Mutating a nanobody against a DUF6922 domain-containing protein

A tryptophan in a loop was the most distinctive residue of the site studied here, on a DUF6922 domain-containing protein from Candidatus Altarchaeales. The binder was a nanobody of 126 residues. All the structures and effects on binding described below were computed by a prediction model, and none was measured in a laboratory.

The target sequence, possibly one domain of the protein: MKQRAKGNLPEDFRKYFWDCEFDELIMEKYPKFIAERILCFGNIKEIKWLLTKLNKDMFLKISTTSRRLDERTKNFWKIYFQNE

The starting nanobody: QVQLQESGGGLVQAGGSLRLSCAASGGTISTYPVAWFRQAPGKAREFAAGIRSSDGRTDYEDSVKGRFTISRDNAKNTMYLQMNSLKPEDTAVYYCAAIEPTSTIGGIPYEYDIYWGKGTQVTVSS

Backbone model:
């Protein structure tokens, strides 16, 4: 008998995903959705985790262009990546 | 497009209780995941409590568990937040929110809109 694959996000992130089945969220399967949610609602700890899991080009694209982020947040990431 | 309006905020003594309401129009609240967020002065807006639309499961931020209860009345198209044992650190503007999925993949709202109320002030004095 085979168990279904379980999600791979830290348990303390559950609250940011109240609208869906957290235990089925797999970072590699839904990277844009997960990244946007963390960038919108997460704190520095969650964003640091995201940086360890998402490739740099995808993080840059999402953090600087997502319609879910306010302009202040997108400007922060644009400046951050310009100074690398 | 759903519109949300909060009510029930005010000034309350520490240890007191308050019930917030979020009335929805232009949409049916039972079809959307809904939540309360709060924003204290100088801080980011943070999740407080939420209801998943598919099964009604509730989730709470750790700092409010056991003190706050989220609920909804589908006949009145209204969501509530019962806040008990209030503390000065609960002082914030409270916003209700609804998520409308616009594209779904495997139950994940790959594309969605968030609708926000205008907020209601809760001030807890010591």
């Amino acid at each position: 008998m085979k168990q279904r694959a379980k999600g791979n996000l830290p348990e303390d992130f559950r609250k940011y995903f109240w609208d869906c089945e957290f235990d089925e969220l797999i970072m590699e399967k839904y990277p844009k959705f997960i990244a946007e949610r963390i960038l919108c609602f997460g704190n520095i700890k969650e964003i640091k985790w995201l940086l360890t899991k998402l490739n740099k080009d995808m993080f840059l694209k999402i953090s600087t262009t997502s319609r879910r982020l306010d302009e202040r947040t997108k400007n922060f990431w644009k400046i951050y990546f310009q100074n690398e | 497009q759903v519109q949300l309006q909060e009510s029930g905020g005010g000034l309350v003594q520490a240890g007191g209780s308050l019930r917030l309401s979020c009335a929805a129009s232009g949409g049916t609240i039972s079809t959307y995941p809904v939540a309360w967020f709060r924003q204290a002065p100088g801080k980011a807006r943070e999740f407080a409590a939420g209801i998943r639309s598919s099964d009604g499961r509730t989730d709470y931020e750790d700092s409010v568990k056991g003190r706050f209860t989220i609920s909804r009345d589908n006949a009145k198209n209204t969501m509530y937040l019962q806040m008990n044992s209030l503390k000065p650190e609960d002082t914030a503007v409270y916003y209700c929110a609804a998520i409308e999925p616009t594209s779904t993949i495997g139950g994940i709202p790959y594309e969605y809109d968030i609708y926000w109320g205008k907020g209601t002030q809760v001030t807890v004095s010591s």

Residues are numbered sequentially along each chain, without an antibody numbering scheme. In the starting model, that tryptophan, Trp18, lay against the binder's Ala35, Phe37, Phe47 and Ile99. Of the binder's three variable loops, CDR1 met target Trp18 and Asp19, CDR2 reached Cys20 and Glu21, and CDR3 extended across Phe33 to Arg67 and Arg68. Each variant was built from the best design so far, called the reference, and compared with it.

The first mutation was P33I, and the binder's predicted hold on the target became far looser. Binder Pro33, in CDR1, had rested against target Asp19. With isoleucine there, the complex could not be modelled reliably, so there were no new contacts to inspect. Proline is compact and restricts the backbone, and a branched replacement may have crowded the target loop or changed the shape of CDR1.

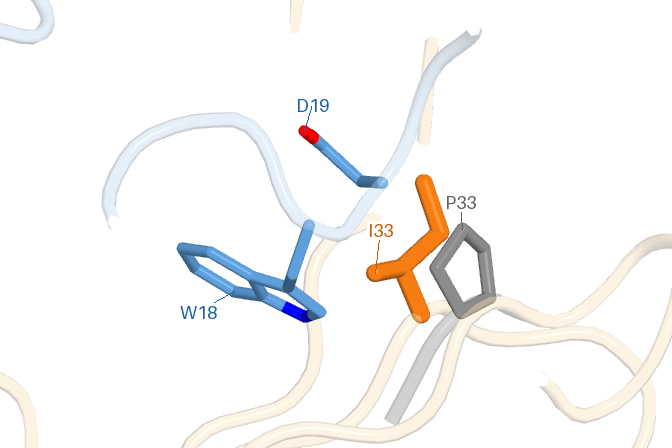
P33I beside target Trp18 and Asp19, with the old side chain in gray, the new one in orange and the target's residues in blue. These views use one predicted model apiece and draw its polar contacts as dashes; some don't hold up in repeat predictions, and the text doesn't count them.

The R52G variant was expected to bind about as tightly as the reference. In CDR2, Arg52 had lain against target Asp19 and Cys20, hydrogen bonded to the Cys20 backbone and formed a salt bridge with Glu21. Glycine gave all this up and only grazed target Trp18. Binder Ile108 also lost touch with target Cys20, but binder Arg57 was no longer near the similarly charged target Arg14, which may have offset the losses. The mutation was not kept.

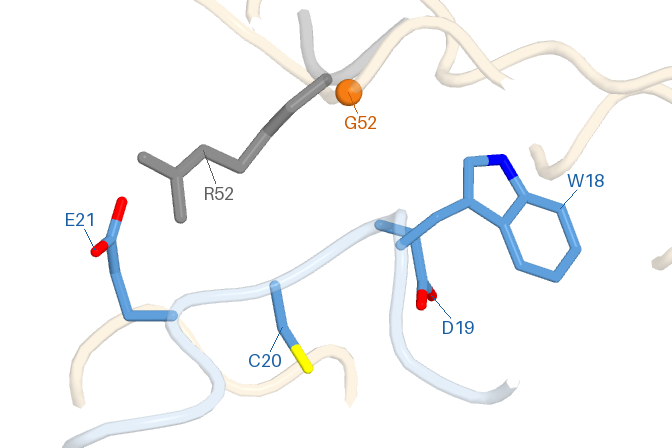
R52G with target Trp18, Asp19, Cys20 and Glu21.

The paired change V34I and T104I was predicted to be neutral for binding. Val34 in CDR1 had made a backbone hydrogen bond to target Trp18, which isoleucine merely brushed. Position 104 in CDR3 had no lasting contact as either residue, while binder Tyr110 gained packing against target Lys32. The added hydrophobic bulk apparently found little to cover, and the reference stayed as it was.

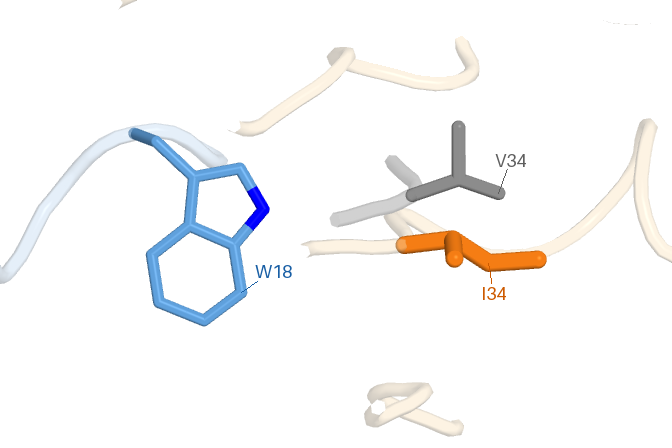
V34I next to target Trp18.

Y112W in the binder was expected to raise affinity for the target. Tyr112 in CDR3 had leaned on target Phe33 and Arg68, with a hydrogen bond to Arg37 and backbone hydrogen bonds to Arg67 and Arg68. Tryptophan kept that packing and the bond to Arg68, and its larger ring system also covered target Glu36, Arg37, Cys40 and Phe41. In this design, the broader coverage may have outweighed losing the bonds to Arg37 and Arg67 and the contact between binder Ile108 and target Cys20. This variant became the reference.

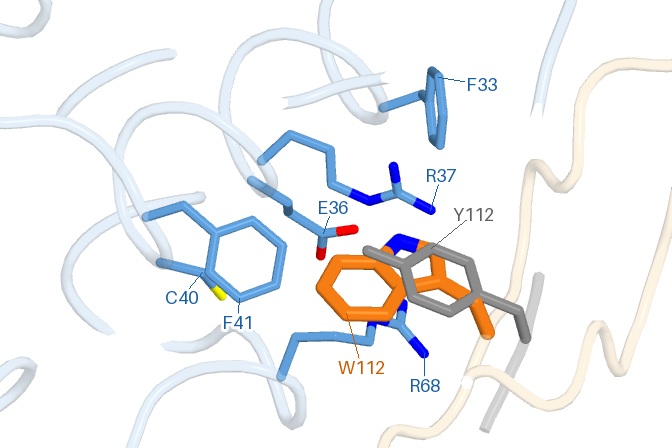
Y112W among target Phe33, Glu36, Arg37, Cys40, Phe41 and Arg68.

The prediction for E111G was that it weakened binding. Glu111 in CDR3 had formed salt bridges with target Lys32 and Arg68, whereas glycine scarcely reached Arg68. Binder Tyr110 also came away from target Phe33, although binder Arg52 gained contact with target Trp18. Removing a negative charge from beside a positive patch was the likely cost, perhaps along with a floppier loop. Glu111 was retained.

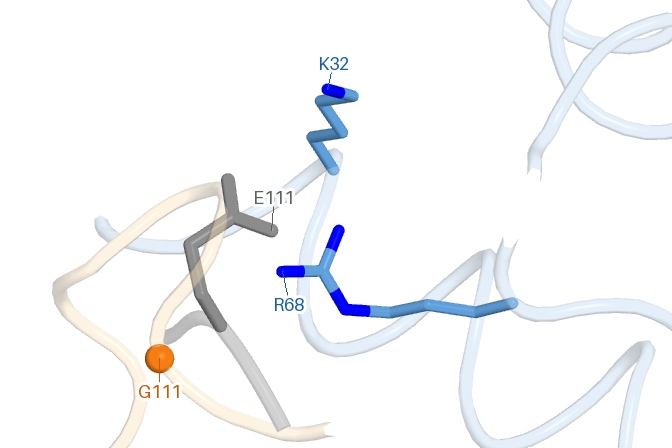
E111G with target Lys32 and Arg68.

Under G107N and I108L together, modelled affinity held steady. In CDR3, Gly107 had only skimmed target Cys20, and asparagine found no consistent partner. Leucine at 108 stayed against target Tyr30 and Phe33 while trading Leu25 for Cys20. This hydrophobic patch seemed to accept either aliphatic shape, and neither mutation was carried forward.

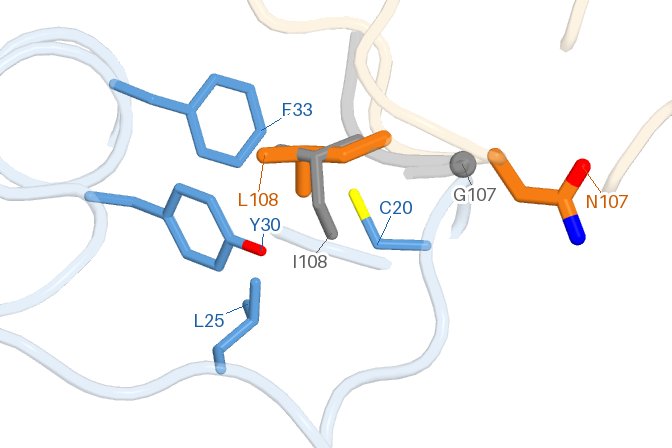
I108L and G107N near target Cys20, Leu25, Tyr30 and Phe33.

The next mutations were I51P and S53R, and the binder's predicted hold became tighter. Both lay in CDR2, where Ile51 had hardly met target Trp18 and Ser53 had made no stable contact. Pro51 now sat against Trp18. Arg53 formed a backbone-to-backbone hydrogen bond with Trp18, ran along target Asp19 and Cys20, and made a salt bridge with Glu21. Arginine suits such an acidic loop because its long stem can pack while its tip pairs with a carboxylate.

Neighbouring binder residues adjusted too. Pro33 gained packing and a backbone hydrogen bond with target Trp18, while Val34 lost its bond and Phe47 its packing there. Binder Arg52 left target Asp19 and came near the positive target Arg14. Because the mutations arrived together, neither could be credited alone. Both joined Trp112 in the new reference.

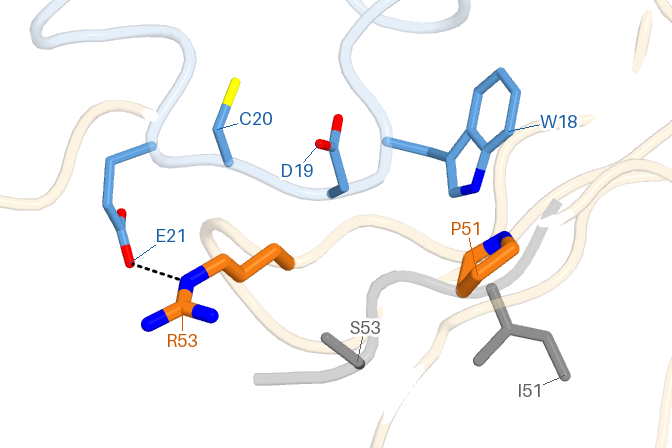
S53R and I51P with target Trp18, Asp19, Cys20 and Glu21, the old binder overlaid on the new pose.

The P109V variant was expected to bind about as well as this reference. Pro109 in CDR3 had contacted target Cys20 and Phe33, but valine made only glancing contact with Phe33, and binder Ile108 lost its packing against target Leu25 and Phe33. The contacts did not explain why these losses cost so little. Proline stayed.

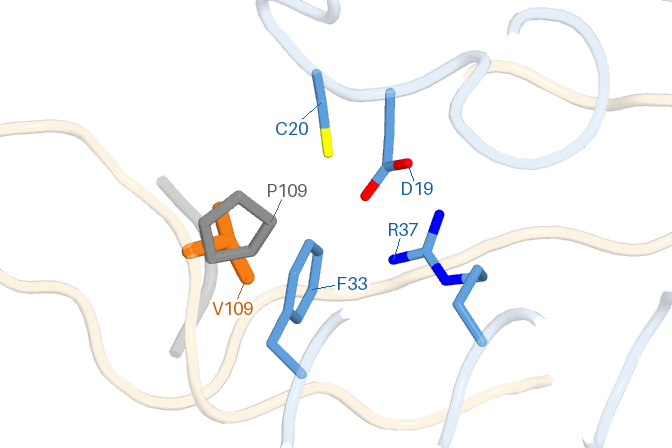
P109V with target Asp19, Cys20, Phe33 and Arg37.

The Y110F change was computed to be neutral for binding. Tyr110 in CDR3 had been just within reach of target Arg68, and phenylalanine had no persistent contact. The tyrosine hydroxyl therefore seemed to contribute little, and the reference was unchanged.

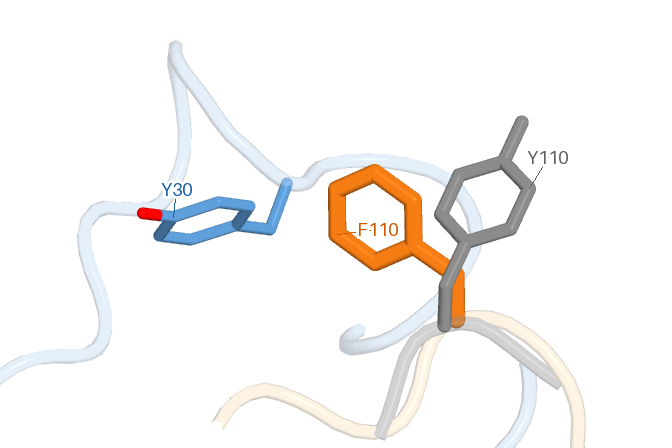
Y110F near target Tyr30.

W112Y in the binder, which restored the original residue, was expected to raise affinity. Tyrosine gave up target Glu36, Cys40 and Phe41 but still lay against Phe33, Arg37 and Arg68, and it recovered the hydrogen bond to Arg37 and the backbone bond to Arg67. In the binder's framework, Arg45 gained a backbone hydrogen bond to target Asn43. The reference had acquired Pro51 and Arg53 since tryptophan was favored, so the altered CDR2 may have seated the binder in a way that better suited tyrosine. A preference found in one background need not survive in another. This variant became the reference.

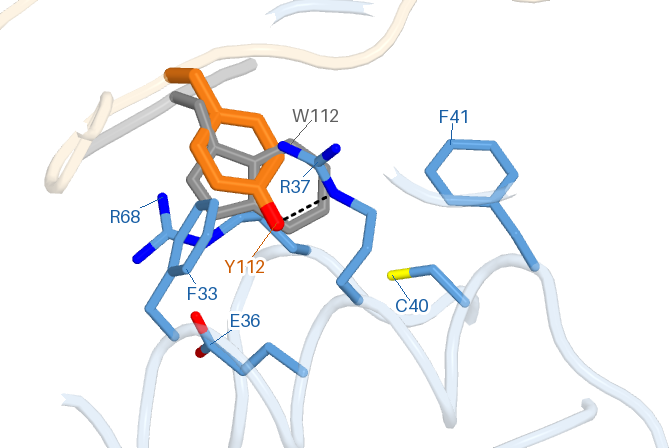
W112Y among target Phe33, Glu36, Arg37, Cys40, Phe41 and Arg68.

For E111Q with Y112L, the prediction was weaker binding. Gln111 lost the glutamate's salt bridges to target Arg67 and Arg68, instead touching Phe33 and hydrogen bonding with Arg37 and, through the backbone, Arg68. Of the tyrosine's contacts, Leu112 kept only the backbone bond to Arg68. Packing also shifted at binder positions 99, 108 and 109. Losing the charge, the aromatic ring or both could have been responsible, and the pair was dropped.

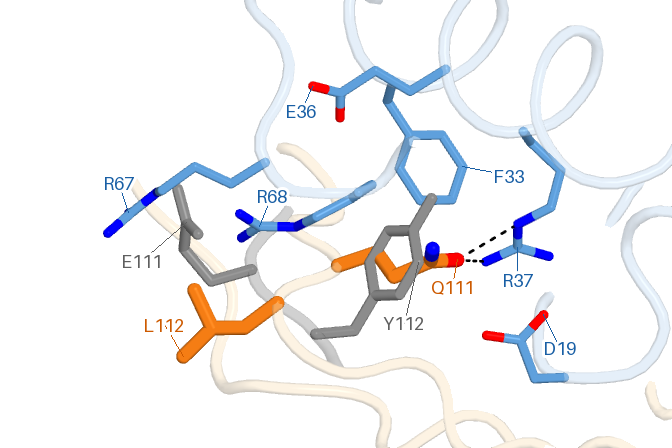
Y112L and E111Q with target Asp19, Phe33, Glu36, Arg37, Arg67 and Arg68.

Under G107F, predicted affinity stayed about level. Binder Gly107 had been at the fringe of target Cys20 and Glu21, and phenylalanine only grazed those residues and Glu24, while binder Ile108 lost contact with target Leu25. This largely acidic edge probably offered an aromatic ring little surface to bury. Glycine remained.

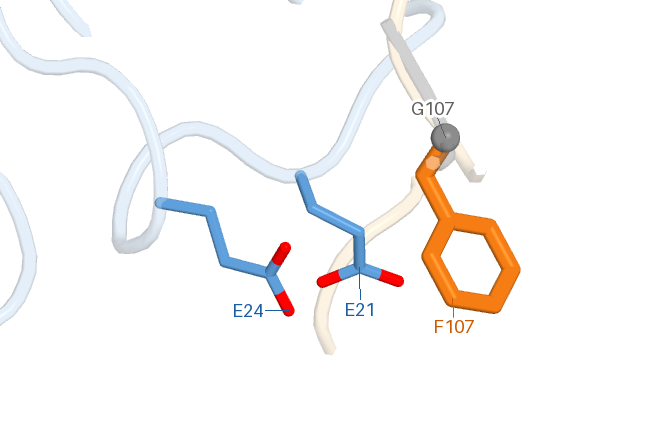
G107F near target Glu21 and Glu24.

A35F and P51T came next, and the binder's modelled hold was much looser. Ala35 in CDR1 and Pro51 in CDR2 had both pressed against target Trp18, and the variant had no dependable placement on the target. Phenylalanine may have filled the space the tryptophan needed, or threonine may have undone a backbone shape set by proline. The effects could not be separated, and both mutations were discarded.

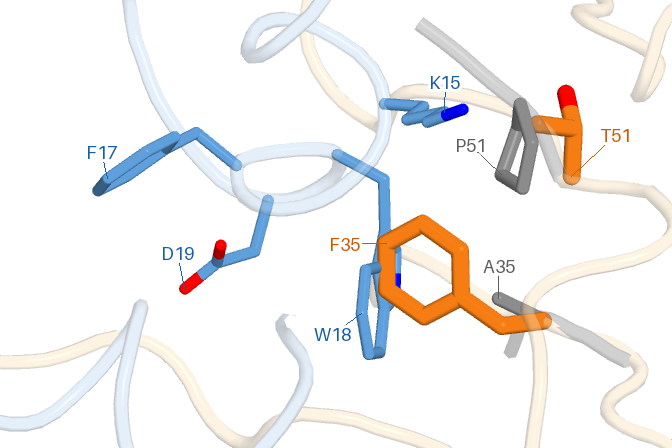
A35F and P51T with target Lys15, Phe17, Trp18 and Asp19, the variant overlaid on the earlier design's pose.

The I99F variant was expected to bind far more weakly than the reference. Ile99 in CDR3 had fitted against target Trp18, Asp19 and Phe41, and with phenylalanine no trustworthy arrangement of the complex emerged. Both residues are hydrophobic, so size and shape were the probable problem, with a broad, rigid ring unable to fit where a branched chain had. Ile99 was kept.

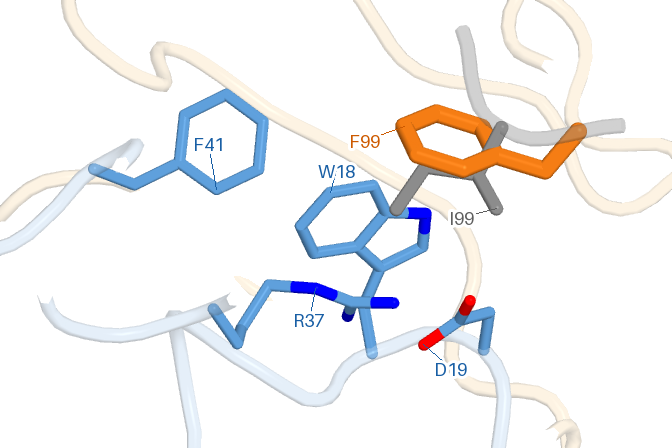
I99F with target Trp18, Asp19, Arg37 and Phe41.

The combination of P33L and Y112D was predicted to hurt binding severely. Binder Pro33 had engaged target Trp18 and Asp19, and binder Tyr112 had engaged target Phe33, Arg37, Arg67 and Arg68. The variant's position was too uncertain to assign contacts. The result echoed P33I, but aspartate also removed an aromatic ring, so the loss could not be pinned on either mutation. Neither was kept.

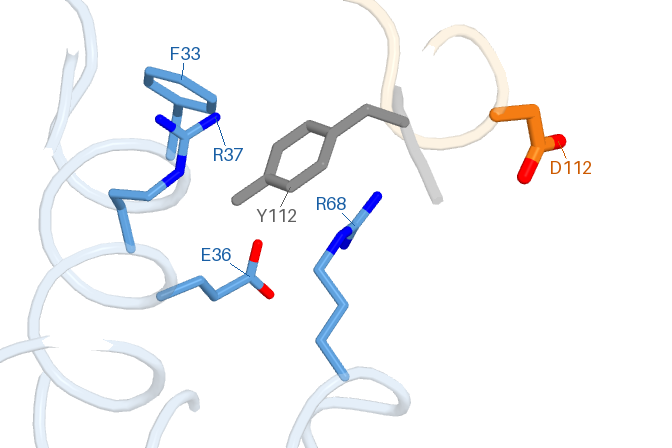
Y112D with target Phe33, Glu36, Arg37 and Arg68.

D113N in the binder was expected to leave affinity intact. Asp113 in CDR3 had formed a salt bridge with target Arg67, and the similarly shaped asparagine made a hydrogen bond to it instead. A neutral polar partner seemed sufficient here, perhaps because binder Glu111 still supplied negative charge nearby. The reference did not change.

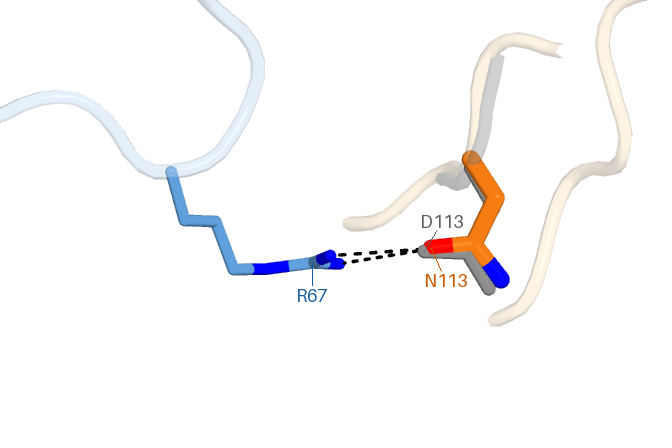
D113N beside target Arg67.

The prediction for R53K with A97L was that binding weakened greatly. Binder Lys53 kept the backbone bond with target Trp18 and the packing against Asp19, but lost Cys20 and the salt bridge to Glu21. At the base of CDR3, Ala97 had touched target Trp18, and leucine reached both Trp18 and Phe41. Meanwhile binder Phe37 lost contact with Trp18, a backbone bond to Trp18 passed from binder Pro33 to Val34, and binder Arg45 lost its bond to target Asn43. Lysine's shorter reach, crowding by leucine or both may have unsettled the interface, and the variant was set aside.

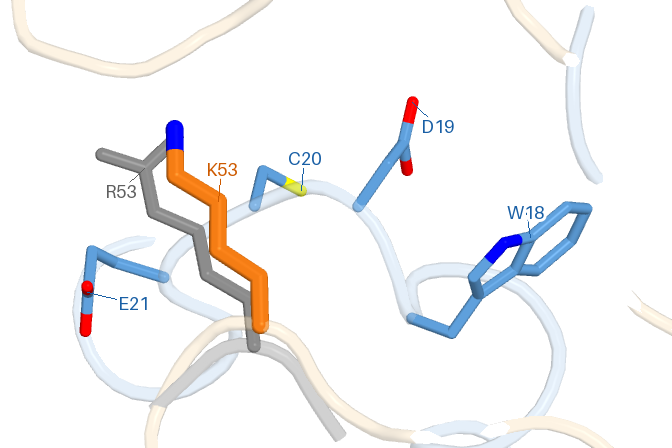
R53K with target Trp18, Asp19, Cys20 and Glu21.

The best design overall was the reference established by W112Y. Since position 112 had returned to tyrosine, it differed from the start only by I51P and S53R. It was predicted to bind far better than the starting nanobody, and its interface was modelled with confidence.

Its sequence: QVQLQESGGGLVQAGGSLRLSCAASGGTISTYPVAWFRQAPGKAREFAAGPRRSDGRTDYEDSVKGRFTISRDNAKNTMYLQMNSLKPEDTAVYYCAAIEPTSTIGGIPYEYDIYWGKGTQVTVSS

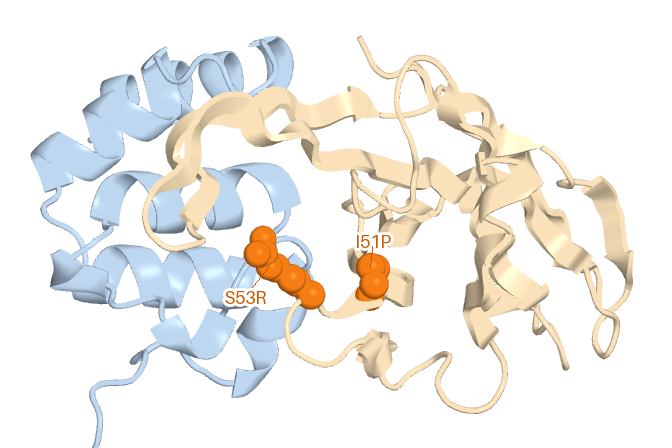
The whole final complex, with the target in pale blue, the binder in pale orange and the side chains that differ from the start as orange spheres.

The predictions favored, above all, a close fit around target Trp18, formed by binder Pro33, Ala35, Phe37, Pro51, Ala97 and Ile99, with binder Ile114 and Trp116 against target Phe41. They favored proline at 51 together with arginine at 53, which followed the target loop to Glu21. Facing target Phe33, Arg37, Arg67 and Arg68, they favored an acidic residue at binder position 111 and an aromatic one at 112, with tyrosine preferred once Pro51 and Arg53 were present. Binder positions 107 to 110 and 113 tolerated the substitutions tried, without gain. The predictions argued against removing the charge at 111 and against enlarging the compact side chains around Trp18. Every variant with a larger residue at 33, 35, 97 or 99 fared far worse, although only P33I and I99F were tested alone.